Engineer: The target is a type II toxin-antitoxin system PemK/MazF family toxin from Methanosarcinales: MTIYEQGDIVLVPFPFTDLTAVKKRPALVVSANWYNKRYRDVVLVAVTSRVPHILDELDYRITESDFKTGKLYKDSVVKLGKVFTIENSLIHRKVCGLRSQTMEEILDRLDGVYREHVV

The starting nanobody, numbered sequentially along its chain, is: QVQLVESGGGLVQAGGSLTLSCVASGRPISNYVVGWFRQAPGKEREFVAAINVSGDETNYADSVKGRFTISRDDAKNTVYLQMNSLKPEETAVYYCAAGTVLSVGALRSRAKYWGQGTQVTVSS

In silico complex, binder last:
Amino acid sequence: MTIYEQGDIVLVPFPFTDLTAVKKRPALVVSANWYNKRYRDVVLVAVTSRVPHILDELDYRITESDFKTGKLYKDSVVKLGKVFTIENSLIHRKVCGLRSQTMEEILDRLDGVYREHVV
Amino acid sequence: QVQLVESGGGLVQAGGSLTLSCVASGRPISNYVVGWFRQAPGKEREFVAAINVSGDETNYADSVKGRFTISRDDAKNTVYLQMNSLKPEETAVYYCAAGTVLSVGALRSRAKYWGQGTQVTVSS
């Protein structure tokens, strides 16, 4: 069983209206490594090549300097509001990995989605 | 990782105007809430203005409201501070700052990246 790590961008099946074809889409592993080793599910955030003209606070643009290993072929955005889980056996493969500094920024922003900061 | 460089400071007479620029490199400025802070000699650094990621929310210190305007141009990787009707007490080093926070309010305490500053001197 392949163990995926926090910061991996992986291909996952994403059903479309045509039930005869299931397209694979990139997603970012955001669950911690201790979680990924212990449980069969991983927590993912959607990644899209549809880059909006103006980013909002839930969009994180990935640039070429953000990759530790590999890269994405197209300009991409991490959609911080589109969190989901899948069983790790459904992950097709790892495509690339983000640098730890990039993941730190993404996790800081994800904290703001879940934790109410009163200041 | 993201580097911020301020420019546009200088000497200006009281009542005059200046535009400060903050140019980002290394990372796109579009990922950040961005703000301006200033520090006068012998004083603590203070908040001036902030703008959120999308640009539709801004926040200003009470002392500059109505006179200063923050804006962003993400295509140029730049944030601006338009300063009008400048007062001598606004003489300070002005710093650009950025954070990975969700709101302009959070930038005051959670700014992570800082420029080296640009001097603004307002003569009476």

Analyst: All structures and binding effects here are predictions, so experiments might show something different.

Engineer: In the first trial, is G26H with G105R an upgrade over the starting nanobody?

Analyst: Yes, a predicted upgrade. In CDR1, His26 gives up glycine's backbone hydrogen bond to target Ser65. In CDR3, Arg105 rests against target Val119, where glycine had no lasting contact. That added reach may outweigh the lost bond. This becomes the parent sequence.

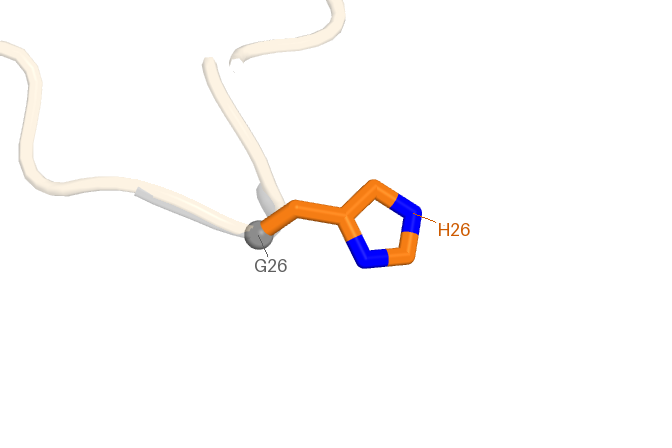
G26H, with the old residue gray and the new orange; target residues, blue in close-ups, are too distant to appear here. Here and below, any dashes link polar atoms that lie close in one sampled model; the text counts only contacts that most of the models share.

Engineer: True or false: T100I, R110I and Y113K change binding very little compared with the parent sequence.

Analyst: False; predicted binding deteriorates sharply, with no reliable pose, so the parent sequence stays. In its CDR3, Thr100 and Tyr113 both lie against target Glu105, the tyrosine also hydrogen-bonding to it, while Arg110 only grazes target His117. Disturbing the Glu105 contacts is a plausible cause.

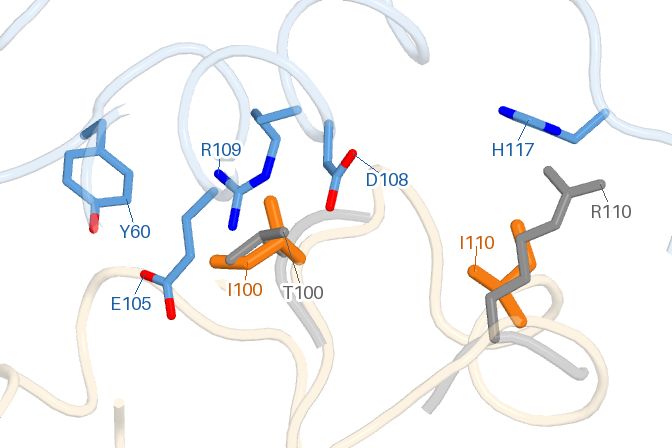
T100I and R110I with target Tyr60, Glu105, Asp108, Arg109 and His117.

Engineer: Do S54E and K112N give better affinity?

Analyst: No, far poorer predicted affinity, and no dependable placement. Both are dropped. Binder Lys112 forms a salt bridge with target Asp108 that neutral asparagine cannot keep. Ser54 in CDR2 brushes target Asp56, which might repel a glutamate.

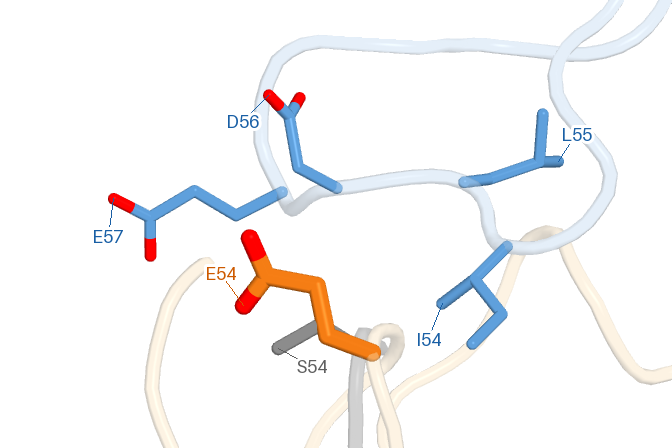
S54E with target Ile54, Leu55, Asp56 and Glu57.

Engineer: Is the version with V101I and R105F a better binder?

Analyst: No, it is predicted to be poorer and is set aside. In CDR3, Ile101 meets target Asp108, whereas valine skimmed target Arg109, and Phe105 keeps arginine's contact with target Val119. Binder Val53, however, loses its packing against target Leu55 and Asp56, which may contribute.

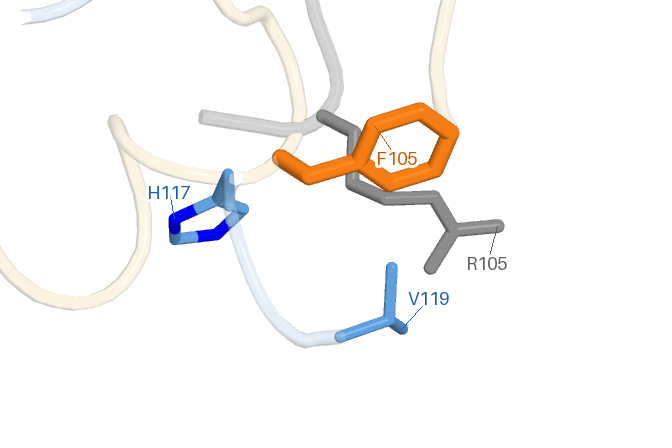
R105F with target His117 and Val119.

Engineer: Is binding preserved, improved or reduced following N31Q and Y113I?

Analyst: Greatly reduced in the prediction, with no trustworthy pose, so neither stays. Asn31 in CDR1 nestles against target Tyr60 and hydrogen-bonds to the backbone of target Arg61, a spacing that longer glutamine may not fit. Binder Ile113 lacks tyrosine's hydroxyl for bonding to target Glu105. Either could be responsible.

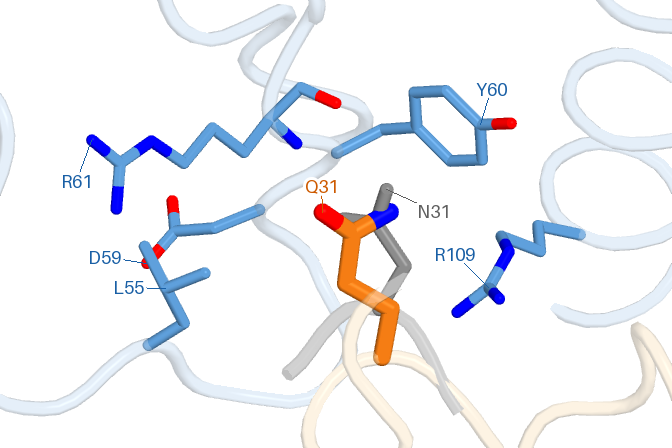
N31Q with target Leu55, Asp59, Tyr60, Arg61 and Arg109.

Engineer: Is R27K with L102V an upgrade over the parent sequence?

Analyst: Yes, a computed upgrade, and both carry forward. Lys27 in CDR1 keeps arginine's bond to target Tyr60 and salt bridges to Asp66 and Glu105, adding packing against Asp66. The smaller Val102 in CDR3 retains target Arg109 and Gly112 but releases Glu57 and Val113. Binder His26 gains a backbone bond to target Ser65. Neither substitution can be credited alone.

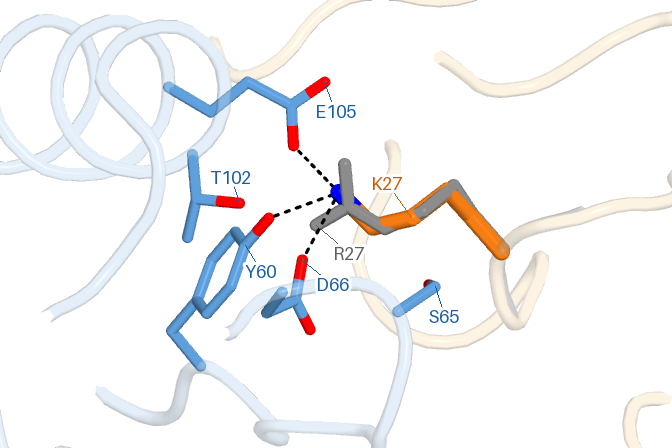
R27K with target Tyr60, Ser65, Asp66 and Glu105.

Engineer: True or false: G99V with T100I changes binding very little.

Analyst: False; modelled binding deteriorates severely, no convincing pose emerges, and both are discarded. In CDR3, Gly99 lightly touches target Arg109, and Thr100 hydrogen-bonds to target Asp108. Isoleucine has no hydroxyl for that bond, and valine may restrict a loop shape that glycine allows.

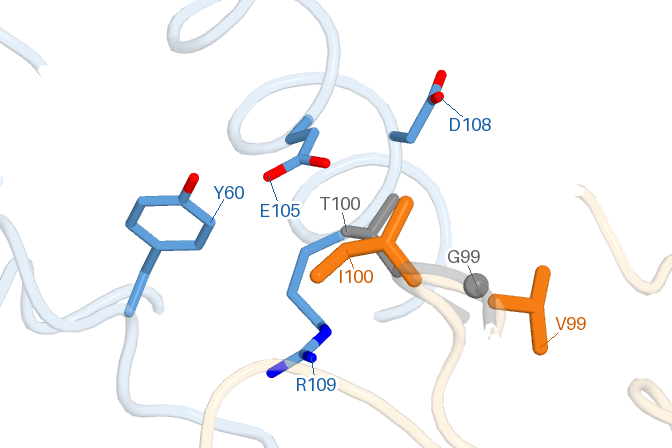
T100I and G99V with target Tyr60, Glu105, Asp108 and Arg109.

Engineer: Do K27L and V53I give better affinity?

Analyst: No, much poorer expected affinity, without a reliable pose. The parent sequence stands. Leucine cannot replace binder Lys27's salt bridges to target Asp66 and Glu105, a likely cost. Isoleucine also adds bulk where Val53 in CDR2 already meets target Leu55 and Asp56.

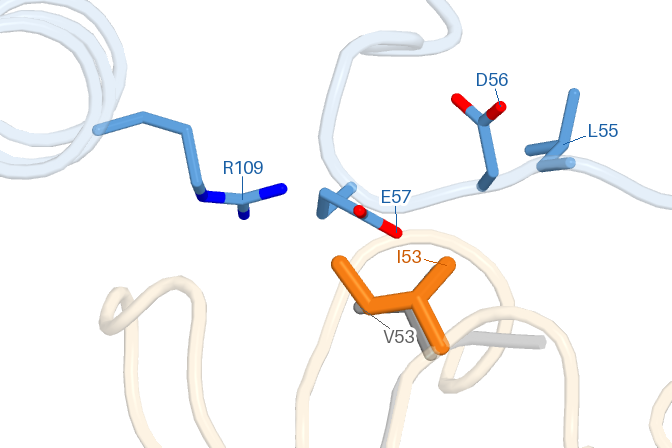
V53I with target Leu55, Asp56, Glu57 and Arg109.

Engineer: Is the version with S54D and T100R a better binder?

Analyst: No, it is predicted to be far poorer, cannot be placed with confidence, and is dropped. Arginine might complement target Glu105 and Asp108 in charge, but may be too large for binder Thr100's place against them. Binder Asp54 would also bring negative charge near target Asp56, which serine only brushes.

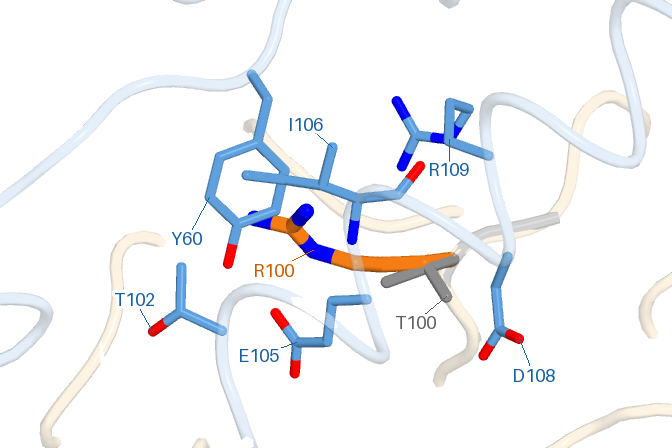
T100R laid onto the earlier design's pose, with target Tyr60, Glu105, Ile106, Asp108 and Arg109.

Engineer: Is binding preserved, improved or reduced following S30A, V53A and R105D?

Analyst: Reduced, by prediction, so none is kept. Binder Ala30 holds serine's contact with target Leu55, but binder Ala53 now only skims Leu55 and Asp56. Binder Asp105, short and acidic, loses arginine's packing against target Val119. New contacts, including a bond from binder Asn52 to target Glu57, apparently do not compensate.

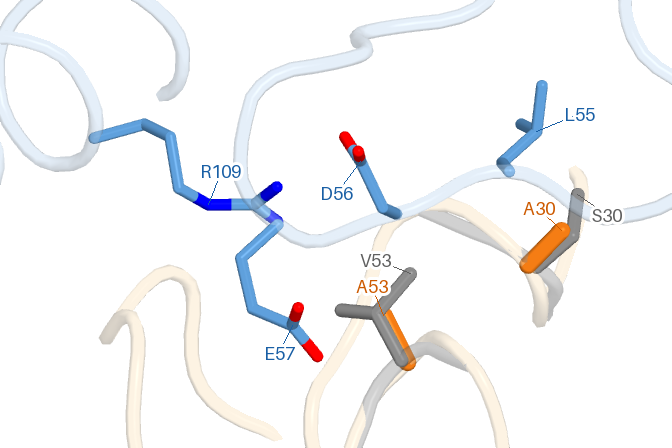
V53A and S30A with target Leu55, Asp56, Glu57 and Arg109.

Engineer: Is the combination of Y32G, V53M and Y113L an upgrade?

Analyst: No, a large predicted downgrade with no credible pose, so the parent sequence remains. Tyr32 in CDR1 and Tyr113 in CDR3 each press against target Glu105 and hydrogen-bond to it. Glycine and leucine offer neither the ring nor the hydroxyl, which probably weakens that anchor. Binder Met53 may also be too long for valine's spot beside target Leu55 and Asp56.

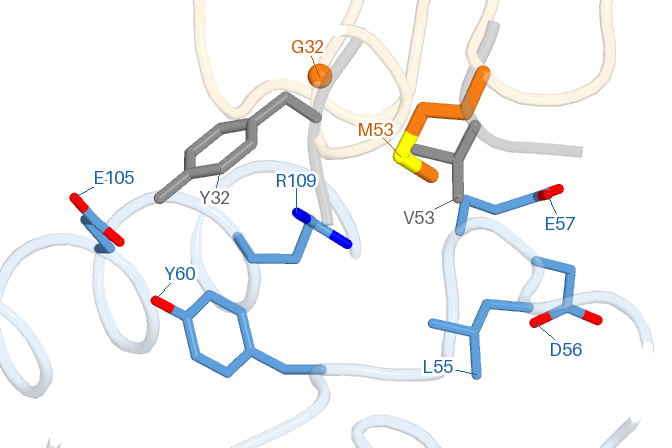
V53M and Y32G with target Leu55, Asp56, Glu57, Tyr60, Glu105 and Arg109.

Engineer: True or false: S103E with A106L changes binding very little.

Analyst: False; predicted binding improves, giving a new parent sequence. Neither CDR3 position had a persistent contact. Now the larger, hydrophobic binder Leu106 lies against target His117, and binder Arg105 hydrogen-bonds to that histidine's backbone. These gains seem to outweigh placing binder Glu103 near the like-charged target Glu116 and losing binder Thr100's backbone bond to target Arg109.

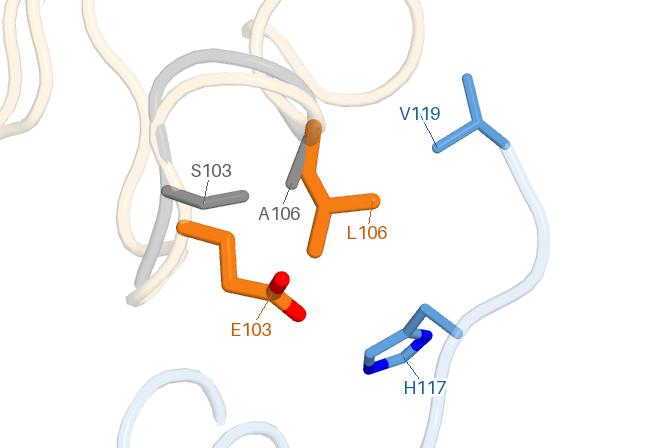
A106L and S103E with target His117 and Val119.

Engineer: Do K27Y and R108K give better affinity than the parent sequence has?

Analyst: No, poorer computed affinity, and neither is retained. Binder Tyr27 hydrogen-bonds to target Tyr60 and Asp66 and packs against the latter, but being neutral it gives up lysine's salt bridges to Asp66 and Glu105. Binder His26 also loses its backbone bond to target Ser65. Position 108 in CDR3 makes no lasting contact with either side chain, so the lost charge at 27 is the likelier cause.

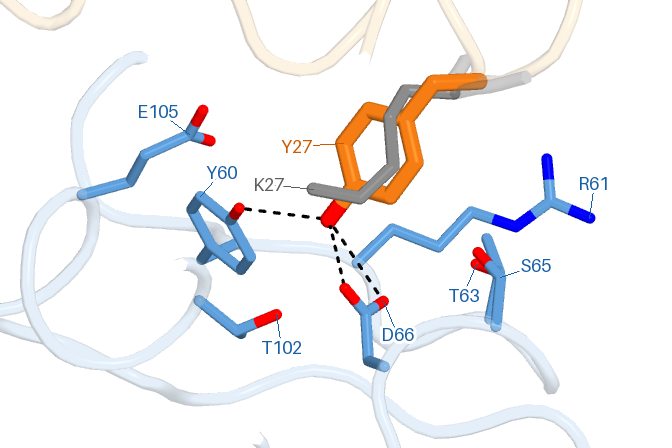
K27Y with target Tyr60, Ser65, Asp66 and Glu105.

Engineer: Is the version with V53G, S109G and A111P a better binder?

Analyst: Yes, it is predicted to be the better binder, and all three carry forward. In CDR2, Gly53 trades valine's packing against target Leu55, Asp56 and Glu57 for a backbone hydrogen bond to Glu57. Binder Ser54 bonds to that glutamate through both backbone and side chain, and binder Asn52 settles against it, though binder Val102 loses touch with it. Glycine may permit a loop shape that even alanine does not. Positions 109 and 111 in CDR3 have no persistent target contact before or after, but could act indirectly.

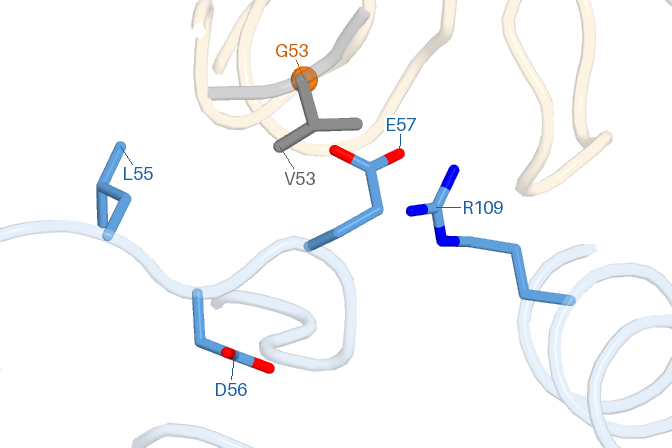
V53G with target Leu55, Asp56, Glu57 and Arg109.

Engineer: Is binding preserved, improved or reduced following V101Q and V102W?

Analyst: Greatly reduced, as modelled, so both are discarded. In CDR3, Gln101 bonds to the backbone of target Asp108, replacing valine's backbone bond to target Arg109. Binder Trp102 keeps Arg109 but leaves target Gly112 for Asp56 and Glu57. Meanwhile, Glu57 loses its packing with binder Asn52 and its backbone bonds from binder Gly53 and Ser54. The bulky ring may crowd CDR2 away, a cost that new packing elsewhere apparently cannot repay.

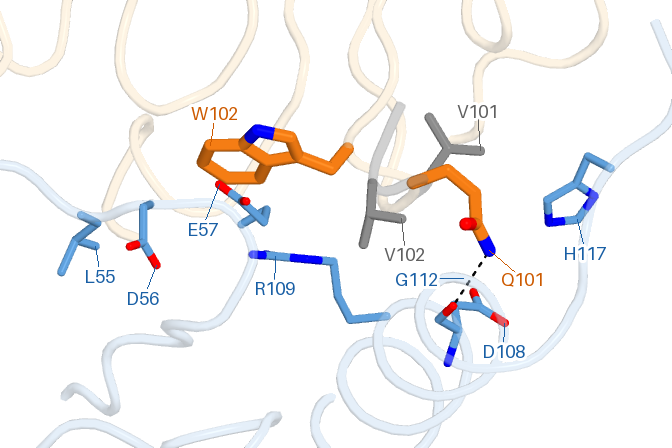
V102W and V101Q with target Asp56, Glu57, Asp108, Arg109 and Gly112.

Engineer: Is Y32H with T100H an upgrade over the parent sequence?

Analyst: No, a steep predicted downgrade with no dependable pose, and neither stays. Histidine is shorter than binder Tyr32 and may not reach target Glu105 to bond with it. It is also bulkier than binder Thr100, which fits against target Glu105 and Asp108 and hydrogen-bonds to the latter. Either substitution could upset that geometry.

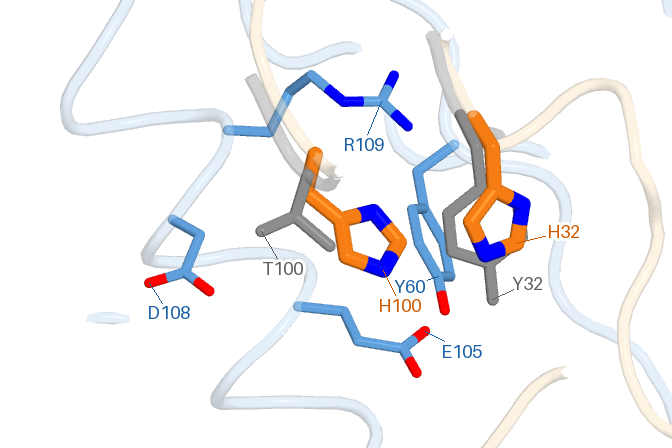
T100H and Y32H with target Tyr60, Glu105, Asp108 and Arg109.

Engineer: Which design is best overall?

Analyst: The one carrying G26H, R27K, V53G, L102V, S103E, G105R, A106L, S109G and A111P. It is predicted to bind far better than the starting nanobody, with a confidently modelled interface. Its sequence is: QVQLVESGGGLVQAGGSLTLSCVASHKPISNYVVGWFRQAPGKEREFVAAINGSGDETNYADSVKGRFTISRDDAKNTVYLQMNSLKPEETAVYYCAAGTVVEVRLLRGRPKYWGQGTQVTVSS

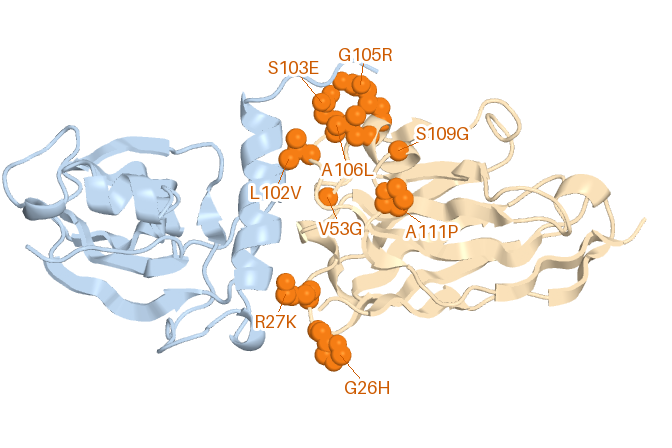
The whole final complex, with the target pale blue, the binder pale orange and side chains that differ from the start as orange spheres.

Engineer: What does this target want from a binder?

Analyst: The predictions favor hydrogen-bond donors and positive charges fitted to its acidic residues. Binder Tyr32, Thr100 and Tyr113 gather around target Glu105, binder Lys27 bridges to target Asp66 and Glu105, and binder Thr100 and Lys112 hold target Asp108. Binder Asn31 supplies a short amide beside target Tyr60 and Arg61.

Around that core, they favor binder Gly53 and Ser54 for bonding to target Glu57, compact valines at binder 101 and 102 against target Arg109, and binder Arg105 and Leu106 reaching target His117.

They disfavor replacing either anchoring tyrosine, removing the positive charge at binder 27 or 112, enlarging the side chains at binder 31, 53 or 99 through 102, and placing acids at binder 54 or 105. Because every trial combines substitutions, each preference for a single position remains an inference.